Shaping a minibinder against a DUF3299 domain-containing protein

The starting design is a helical minibinder of 63 residues, and the model cannot say with confidence where it sits on its target, a DUF3299 domain-containing protein from Bacteroidota. All structures and changes in binding here are computed from predicted interfaces, not measured.

Target sequence: MTLIGVLFTATAFSLFSPSKLTWRELATVSFTEFYDTQKGIWSLEAGYPEQIFALRGKEIFITGYVLPVDNKGEIYALSAYPFSSCFFCGGAGPETVMGLEFATPPGRLPTDAVKTYSGKLVLVQKPENGFYFTLINVRPYTP

Starting design: SEDEREFQRMLARYKELRAEWRASGGDDAILDRLGDLFKRMLRHPAFKRRGIERQERARRRAA

Co-folded model of the target and the binder:
């Protein structure tokens, strides 16, 4: 009874525990130029290495700086760089930002809040919205 | 280039909106405009080129 109960609990916990994802791992994503014939512009297609691709659709957790952005759809972003350093001014690129779609609206967050979130990882090769990575059903997470 | 000049204008506007948002104590209407601009900048060719340049630099260091 006790041994079986412990095994079942451990198995269930492992199936629902999110995997840690780091910005260093996301930096392994490659980008290739392509010409988008419908829009008449050059753009980027992401190439996802196996270690990243294997995480698509899975629960992950990641730590970063919350960027206080919103559109009417309640979308926020998480970044490898602090918001106060002007995200667009320097070393940021597409691999250093992730879209966040919260399960429950988070309220106001302080500028440069460092937060850890869990959610389901979505990977897009040719995004319309500029986010190659997005977490959906995002919740605060304490590792 | 025209892309870079356009991006620099968007960047200047982004900085203005961010300052206005902070001064307002977090006004939601300003935040919406800031978010819309942020997403347009993410899609901009000048921003996308930064990713390619970063990867080229990383490749050169690994060689």
């Amino acid at each position: 009874m006790t041994l079986i109960g412990v095994l079942f609990t451990a198995t269930a916990f492992s199936l629902f525990s999110p995997s840690k994802l780091t910005w260093r791992e996301l930096a392994t994503v490659s980008f290739t130029e392509f010409y988008d014939t419908q829009k008449g512009i050059w753009s980027l297609e992401a190439g996802y290495p196996e270690q990243i691709f294997a995480l698509r659709g899975k629960e992950i957790f990641i730590t970063g700086y919350v960027l206080p952005v919103d559109n009417k759809g309640e979308i926020y972003a998480l970044s490898a760089y602090p918001f106060s350093s002007c995200f667009f001014c320097g070393g940021a690129g597409p691999e250093t930002v992730m879209g966040l779609e919260f399960a429950t609206p988070p309220g106001r967050l302080p500028t440069d809040a460092v937060k850890t979130y869990s959610g389901k990882l979505v990977l897009v090769q040719k995004p319309e919205n500029g986010f190659y990575f997005t977490l959906i059903n995002v919740r605060p997470y304490t590792p | 280039s025209e892309d870079e000049r356009e991006f620099q204008r968007m960047l200047a506007r982004y900085k203005e909106l961010r300052a206005e948002w902070r001064a307002s104590g977090g006004d939601d209407a300003i935040l919406d405009r800031l978010g819309d601009l942020f997403k347009r900048m993410l899609r901009h060719p000048a921003f996308k080129r930064r990713g390619i340049e970063r990867q080229e630099r990383a490749r050169r260091r690994a060689a």

Each candidate makes replacements in the binder and is compared with the working design, the best so far.

Do G35K, D36N and M41F together make a better or a worse binder? Neither; predicted binding stays comparable. These replacements in the second helix add a positive charge, remove a negative one and introduce an aromatic ring. The binder's position remains uncertain, so there are no reliable contacts to interpret, and the starting design stays.

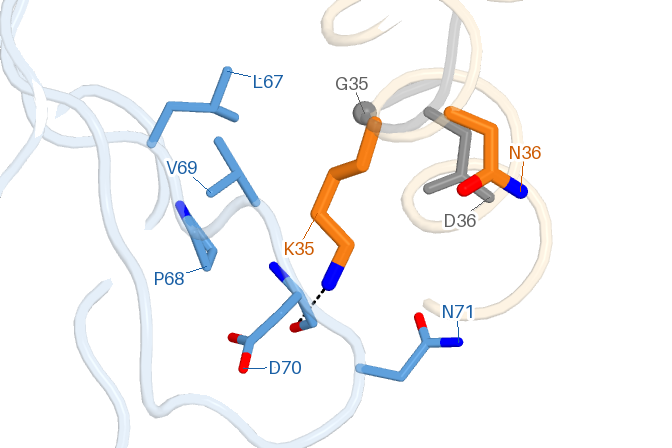
G35K and D36N near target L67, P68 and V69, with the old binder laid onto the new pose; in the close-ups, old side chains are gray, new ones orange and target residues blue. Only one of the repeated predictions is pictured each time, with dashes for its possible hydrogen bonds; the discussion ignores those that don't recur across predictions.

What is the verdict on L42F: a help, a hindrance or neither? Neither, in the prediction. A larger hydrophobic side chain in the second helix still leaves the binder without a settled place on the target, and it is not kept.

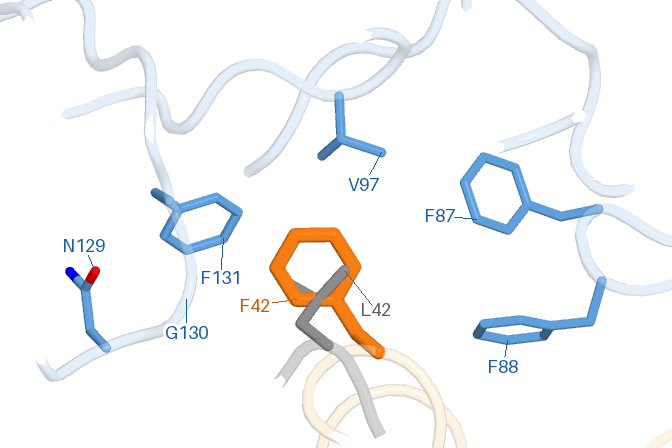
L42F with target F87, F88, V97 and F131.

Does the G51T candidate bind more tightly than the working design? Yes, it is predicted to bind far more tightly. Where the glycine version had no dependable placement, T51 in the third helix rests against target F31, L44 and P94. Glycine has no side chain and makes a helix flexible, so threonine plausibly both fills a hydrophobic nook and steadies the backbone. G51T is carried forward.

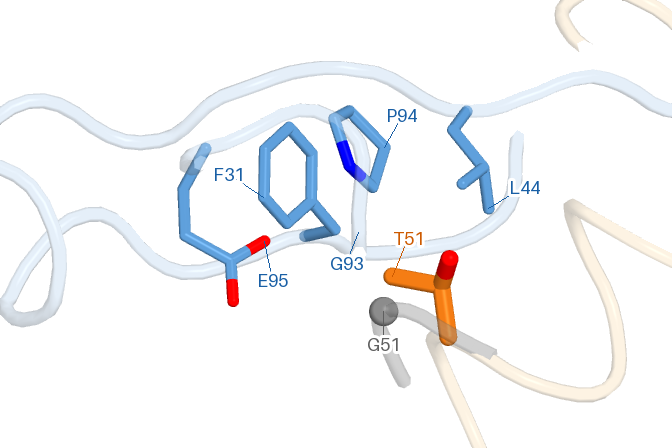
G51T with target F31, L44 and P94.

What is the effect of R18W? Positive, and the computed gain is large. In the first helix, arginine lay against target F83 and S84. Tryptophan keeps both, reaches target L67 and T111, and hydrogen bonds to the backbone of F83. Binder Y14 also gains a hydrogen bond to that backbone, while binder L31 meets target T111 and binder F38 meets target V97. A broad ring with a hydrogen bond donor seems well suited to this largely nonpolar patch. R18W joins the working design.

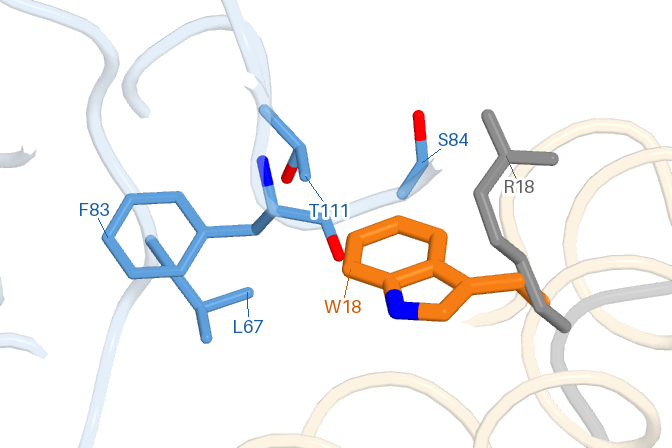
R18W with target L67, F83, S84 and T111.

After Y14Q, W18F and R49H, does binding go down? Yes, predicted binding falls. Q14 loses tyrosine's hydrogen bond and only grazes target F83 and F88. F18 keeps target F83 and S84 but gives up L67, T111 and its own hydrogen bond. In the third helix, H49 loses arginine's salt bridge to target E33. Any of these could contribute, and new contacts from binder L34 and L42 apparently do not compensate. The candidate is dropped.

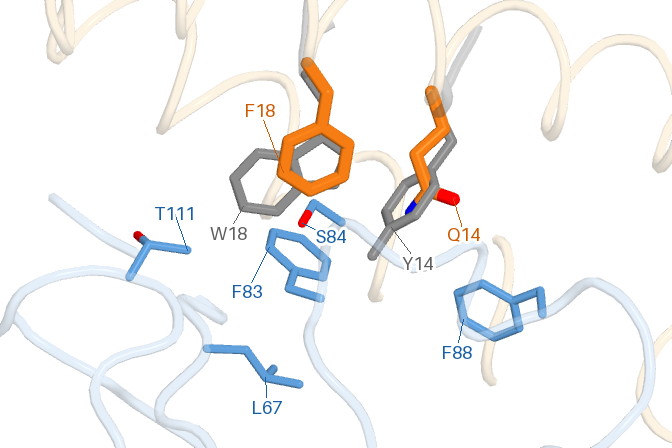
W18F and Y14Q with target L67, F83, S84, F88 and T111.

Could K48Y boost binding? No, it is expected to stay level. Lysine in the third helix lies against target S43 and L44 and hydrogen bonds to S43. Tyrosine touches the same residues without that bond, while binder R43 picks up target G130. The exchange looks even, and K48 stays.

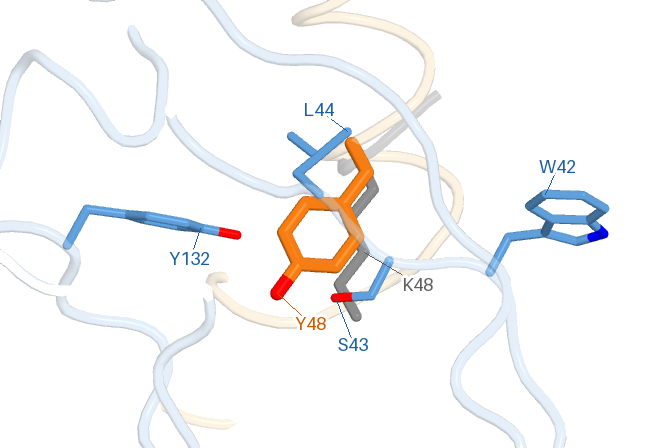
K48Y with target W42, S43 and L44.

Does L42D make a better or a worse binder? A much worse one, by prediction. Leucine sits against target V97, G130 and F131; with aspartate, the model can no longer place the binder reliably. The likely reason is the cost of taking a charged group out of water and pressing it onto a greasy surface. L42 stays.

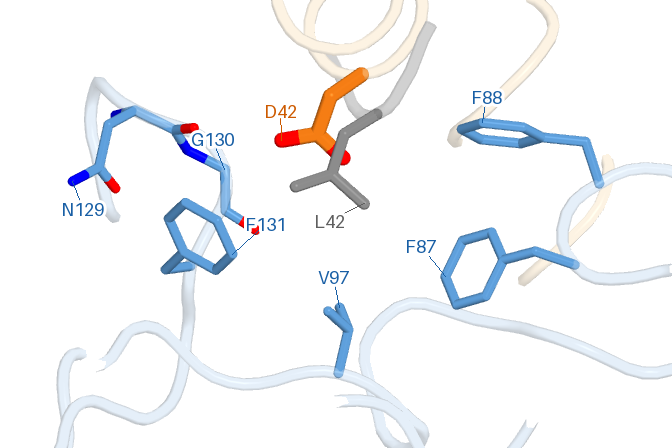
L42D with target V97, G130 and F131, the variant laid onto the earlier design's pose.

Is I52V a help, a hindrance or neither? Neither, really, in the model. Isoleucine in the third helix spans target F31, T32, E33 and L44. The shorter valine retains only E33, and binder Q55 stops resting on target F31. These losses cost surprisingly little, which the contacts do not explain. I52 is retained.

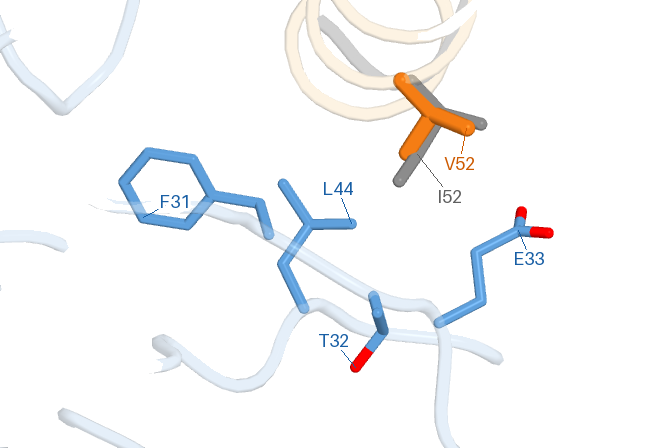
I52V with target F31, T32, E33 and L44.

Does the F38I candidate bind more tightly? No; its predicted binding is far weaker. From the second helix, phenylalanine reaches into a hydrophobic cluster of target L67, F83, F87, F88 and V97. Isoleucine touches only F83. Binder L42 gains target F87 and F88 and leaves G130, but this appears a poor substitute for a ring filling the pocket. F38 stays.

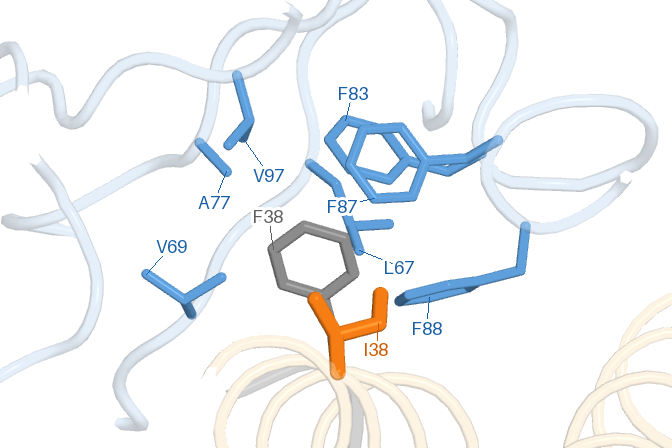
F38I with target L67, F83, F87, F88 and V97.

What is the effect of G35L, M41F and R54L? Negative, and strongly so in the prediction. Binder G35 just brushed target P68 and V69, M41 rested on target F88, and R54 lay along target G91 with a hydrogen bond to the backbone of A92. Afterwards the whole placement is uncertain. Crowding at positions 35 or 41 and loss of arginine's bond are all plausible causes, but cannot be separated. None of these replacements is kept.

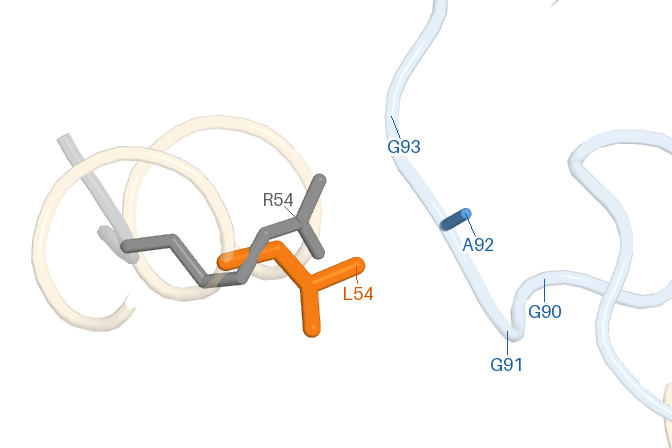
R54L with target G90, G91, A92 and G93.

Does binding go down after F38W? Yes, modelled binding drops sharply. Tryptophan keeps all of phenylalanine's partners and adds target V69, A77 and F131, so the contacts alone do not explain the fall. Perhaps the larger ring strains the pocket: touching more of the target need not mean fitting it better. Phenylalanine remains.

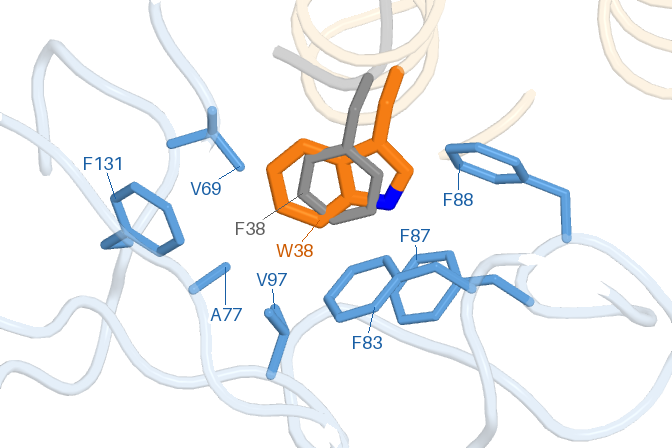
F38W with target V69, A77, F83, F87, F88, V97 and F131.

Could D28N, L31T and R43L boost binding? Yes, they are predicted to raise it. All lie in the second helix. N28 stays against target R108, though without aspartate's salt bridge. T31 keeps leucine's contacts with target P68 and T111 and adds a hydrogen bond to T111. L43 rests on target N129 as arginine did, and binder W18 now reaches target D112. The new hydrogen bond is an attractive explanation, but no replacement is tested alone. All three are carried forward.

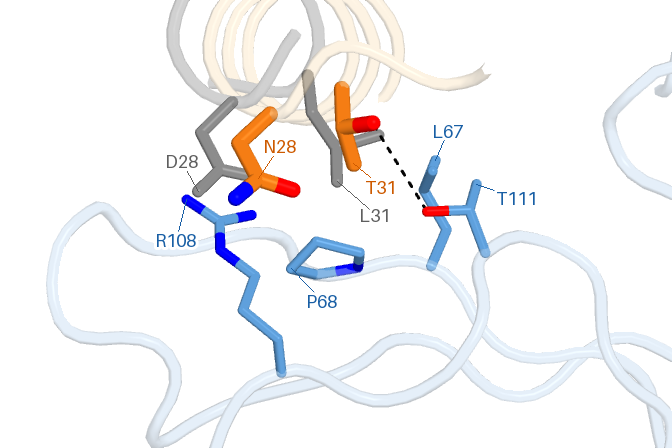
L31T and D28N with target L67, P68, R108 and T111.

Does F47A give a better or a worse binder? Neither; computed binding is comparable. Phenylalanine in the third helix covers target F88, G93 and P94, and alanine keeps only F88. Binder L42 gains target F88, while binder L11 leaves target C86 and C89. This ring seems dispensable, though with nothing gained the working design keeps it.

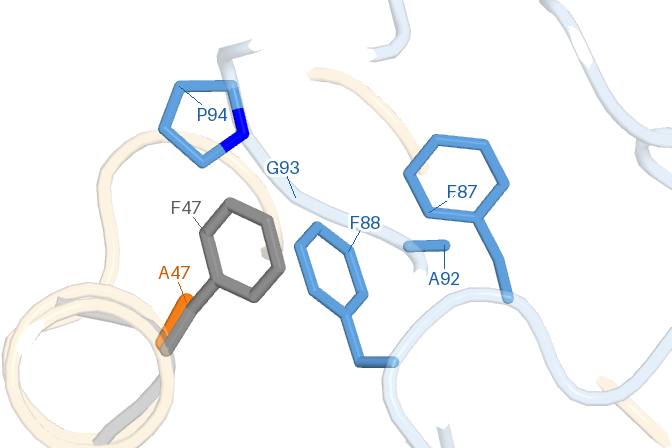
F47A with target F88, G93 and P94.

What is the verdict on F38L, K39R and F47H? Neither help nor hindrance is predicted. L38 holds target L67, F83 and F87 but loses F88 and V97. R39 preserves lysine's hydrogen bond to the backbone of target V69, though not its close packing there, and H47 keeps target F88 and G93 while losing P94. Leucine retains more of the pocket than isoleucine did, perhaps because it branches farther from the backbone, although the accompanying replacements cloud that comparison. The working design is unchanged.

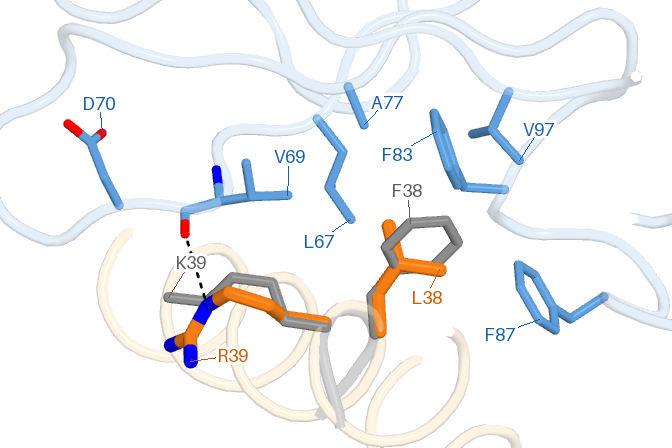
F38L and K39R with target L67, V69, F83, F87 and V97.

With Y14Q, W18F and L43I, does the candidate bind more tightly? No, predicted binding is essentially unchanged. Q14 again loses the hydrogen bond to target F83, and F18 withdraws from target L67, T111 and D112. I43 keeps target N129. Elsewhere binder L11 and L42 gain target F88 and binder F38 gains target F131, which may compensate. The earlier fall with Y14Q and W18F could therefore reflect R49H or the different background. These replacements are not adopted.

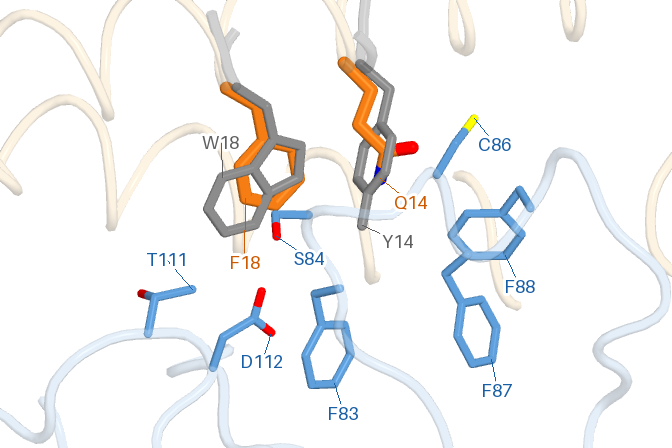
W18F and Y14Q with target F83, S84, F88, T111 and D112.

What do K15L, D32N and L42Q do to binding? Harm, and the predicted loss is large. Binder K15 only skimmed target C86 and C89, D32 formed a salt bridge with target R108, and L42 lay against target G130 and F131. The candidate has no trustworthy placement. A polar residue at 42 echoes L42D, but the lost salt bridge or K15L may also matter. The candidate is set aside.

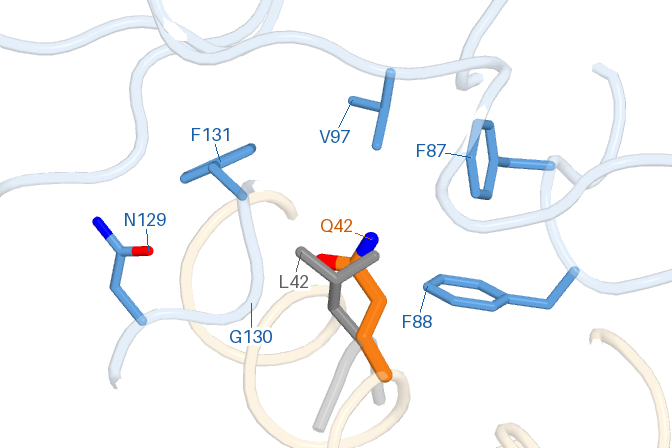
L42Q with target V97, G130 and F131, the variant laid onto the earlier design's pose.

Does binding go down after N28G? No, it stays level in the model. Asparagine leans on target R108 and glycine hardly reaches it, suggesting that this contact contributes little. N28 stays.

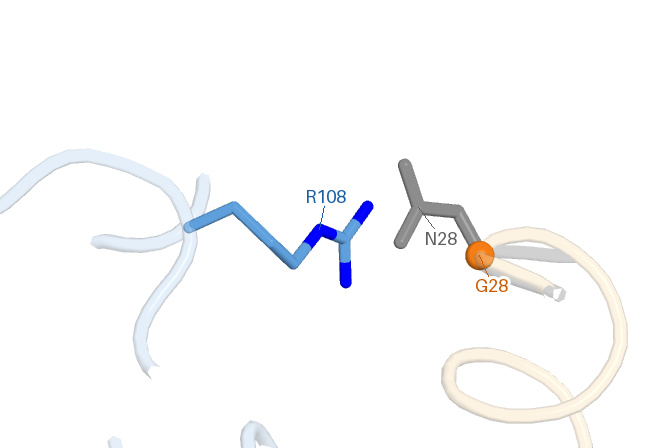
N28G with target R108.

The best design overall carries G51T, R18W, D28N, L31T and R43L. It has a confidently modelled interface and is predicted to bind far better than the start.

Final design: SEDEREFQRMLARYKELWAEWRASGGDNAITDRLGDLFKRMLLHPAFKRRTIERQERARRRAA

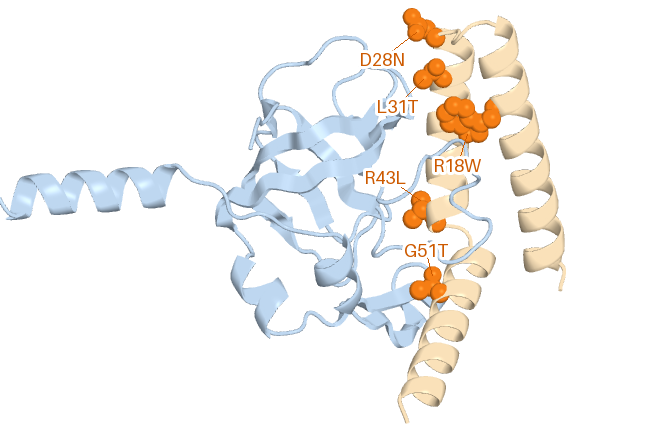
The whole final complex, with the target pale blue, the binder pale orange and the side chains that differ from the start as orange spheres.

What, then, does this target want? The predictions favor a well-fitted hydrophobic core. Binder position 38 suits phenylalanine against target L67, F83, F87, F88 and V97, with leucine tolerated in one combination. Position 42 suits a nonpolar residue such as leucine beside target G130 and F131. On either side, the clearest gains come from threonine at binder 51, against target F31, L44 and P94, and tryptophan rather than arginine at binder 18, beside target F83 and S84.

Around that core, the favored design has polar links from binder Y14 to target F83, T31 to target T111, D32 to target R108 and R54 to target A92 and E95, though their individual worth is untested. Binder positions 28, 47, 48 and 52 accept the substitutes tried with little predicted change. The predictions argue against isoleucine or tryptophan at 38, glycine at 51 and aspartate at 42, with glutamine there also suspect.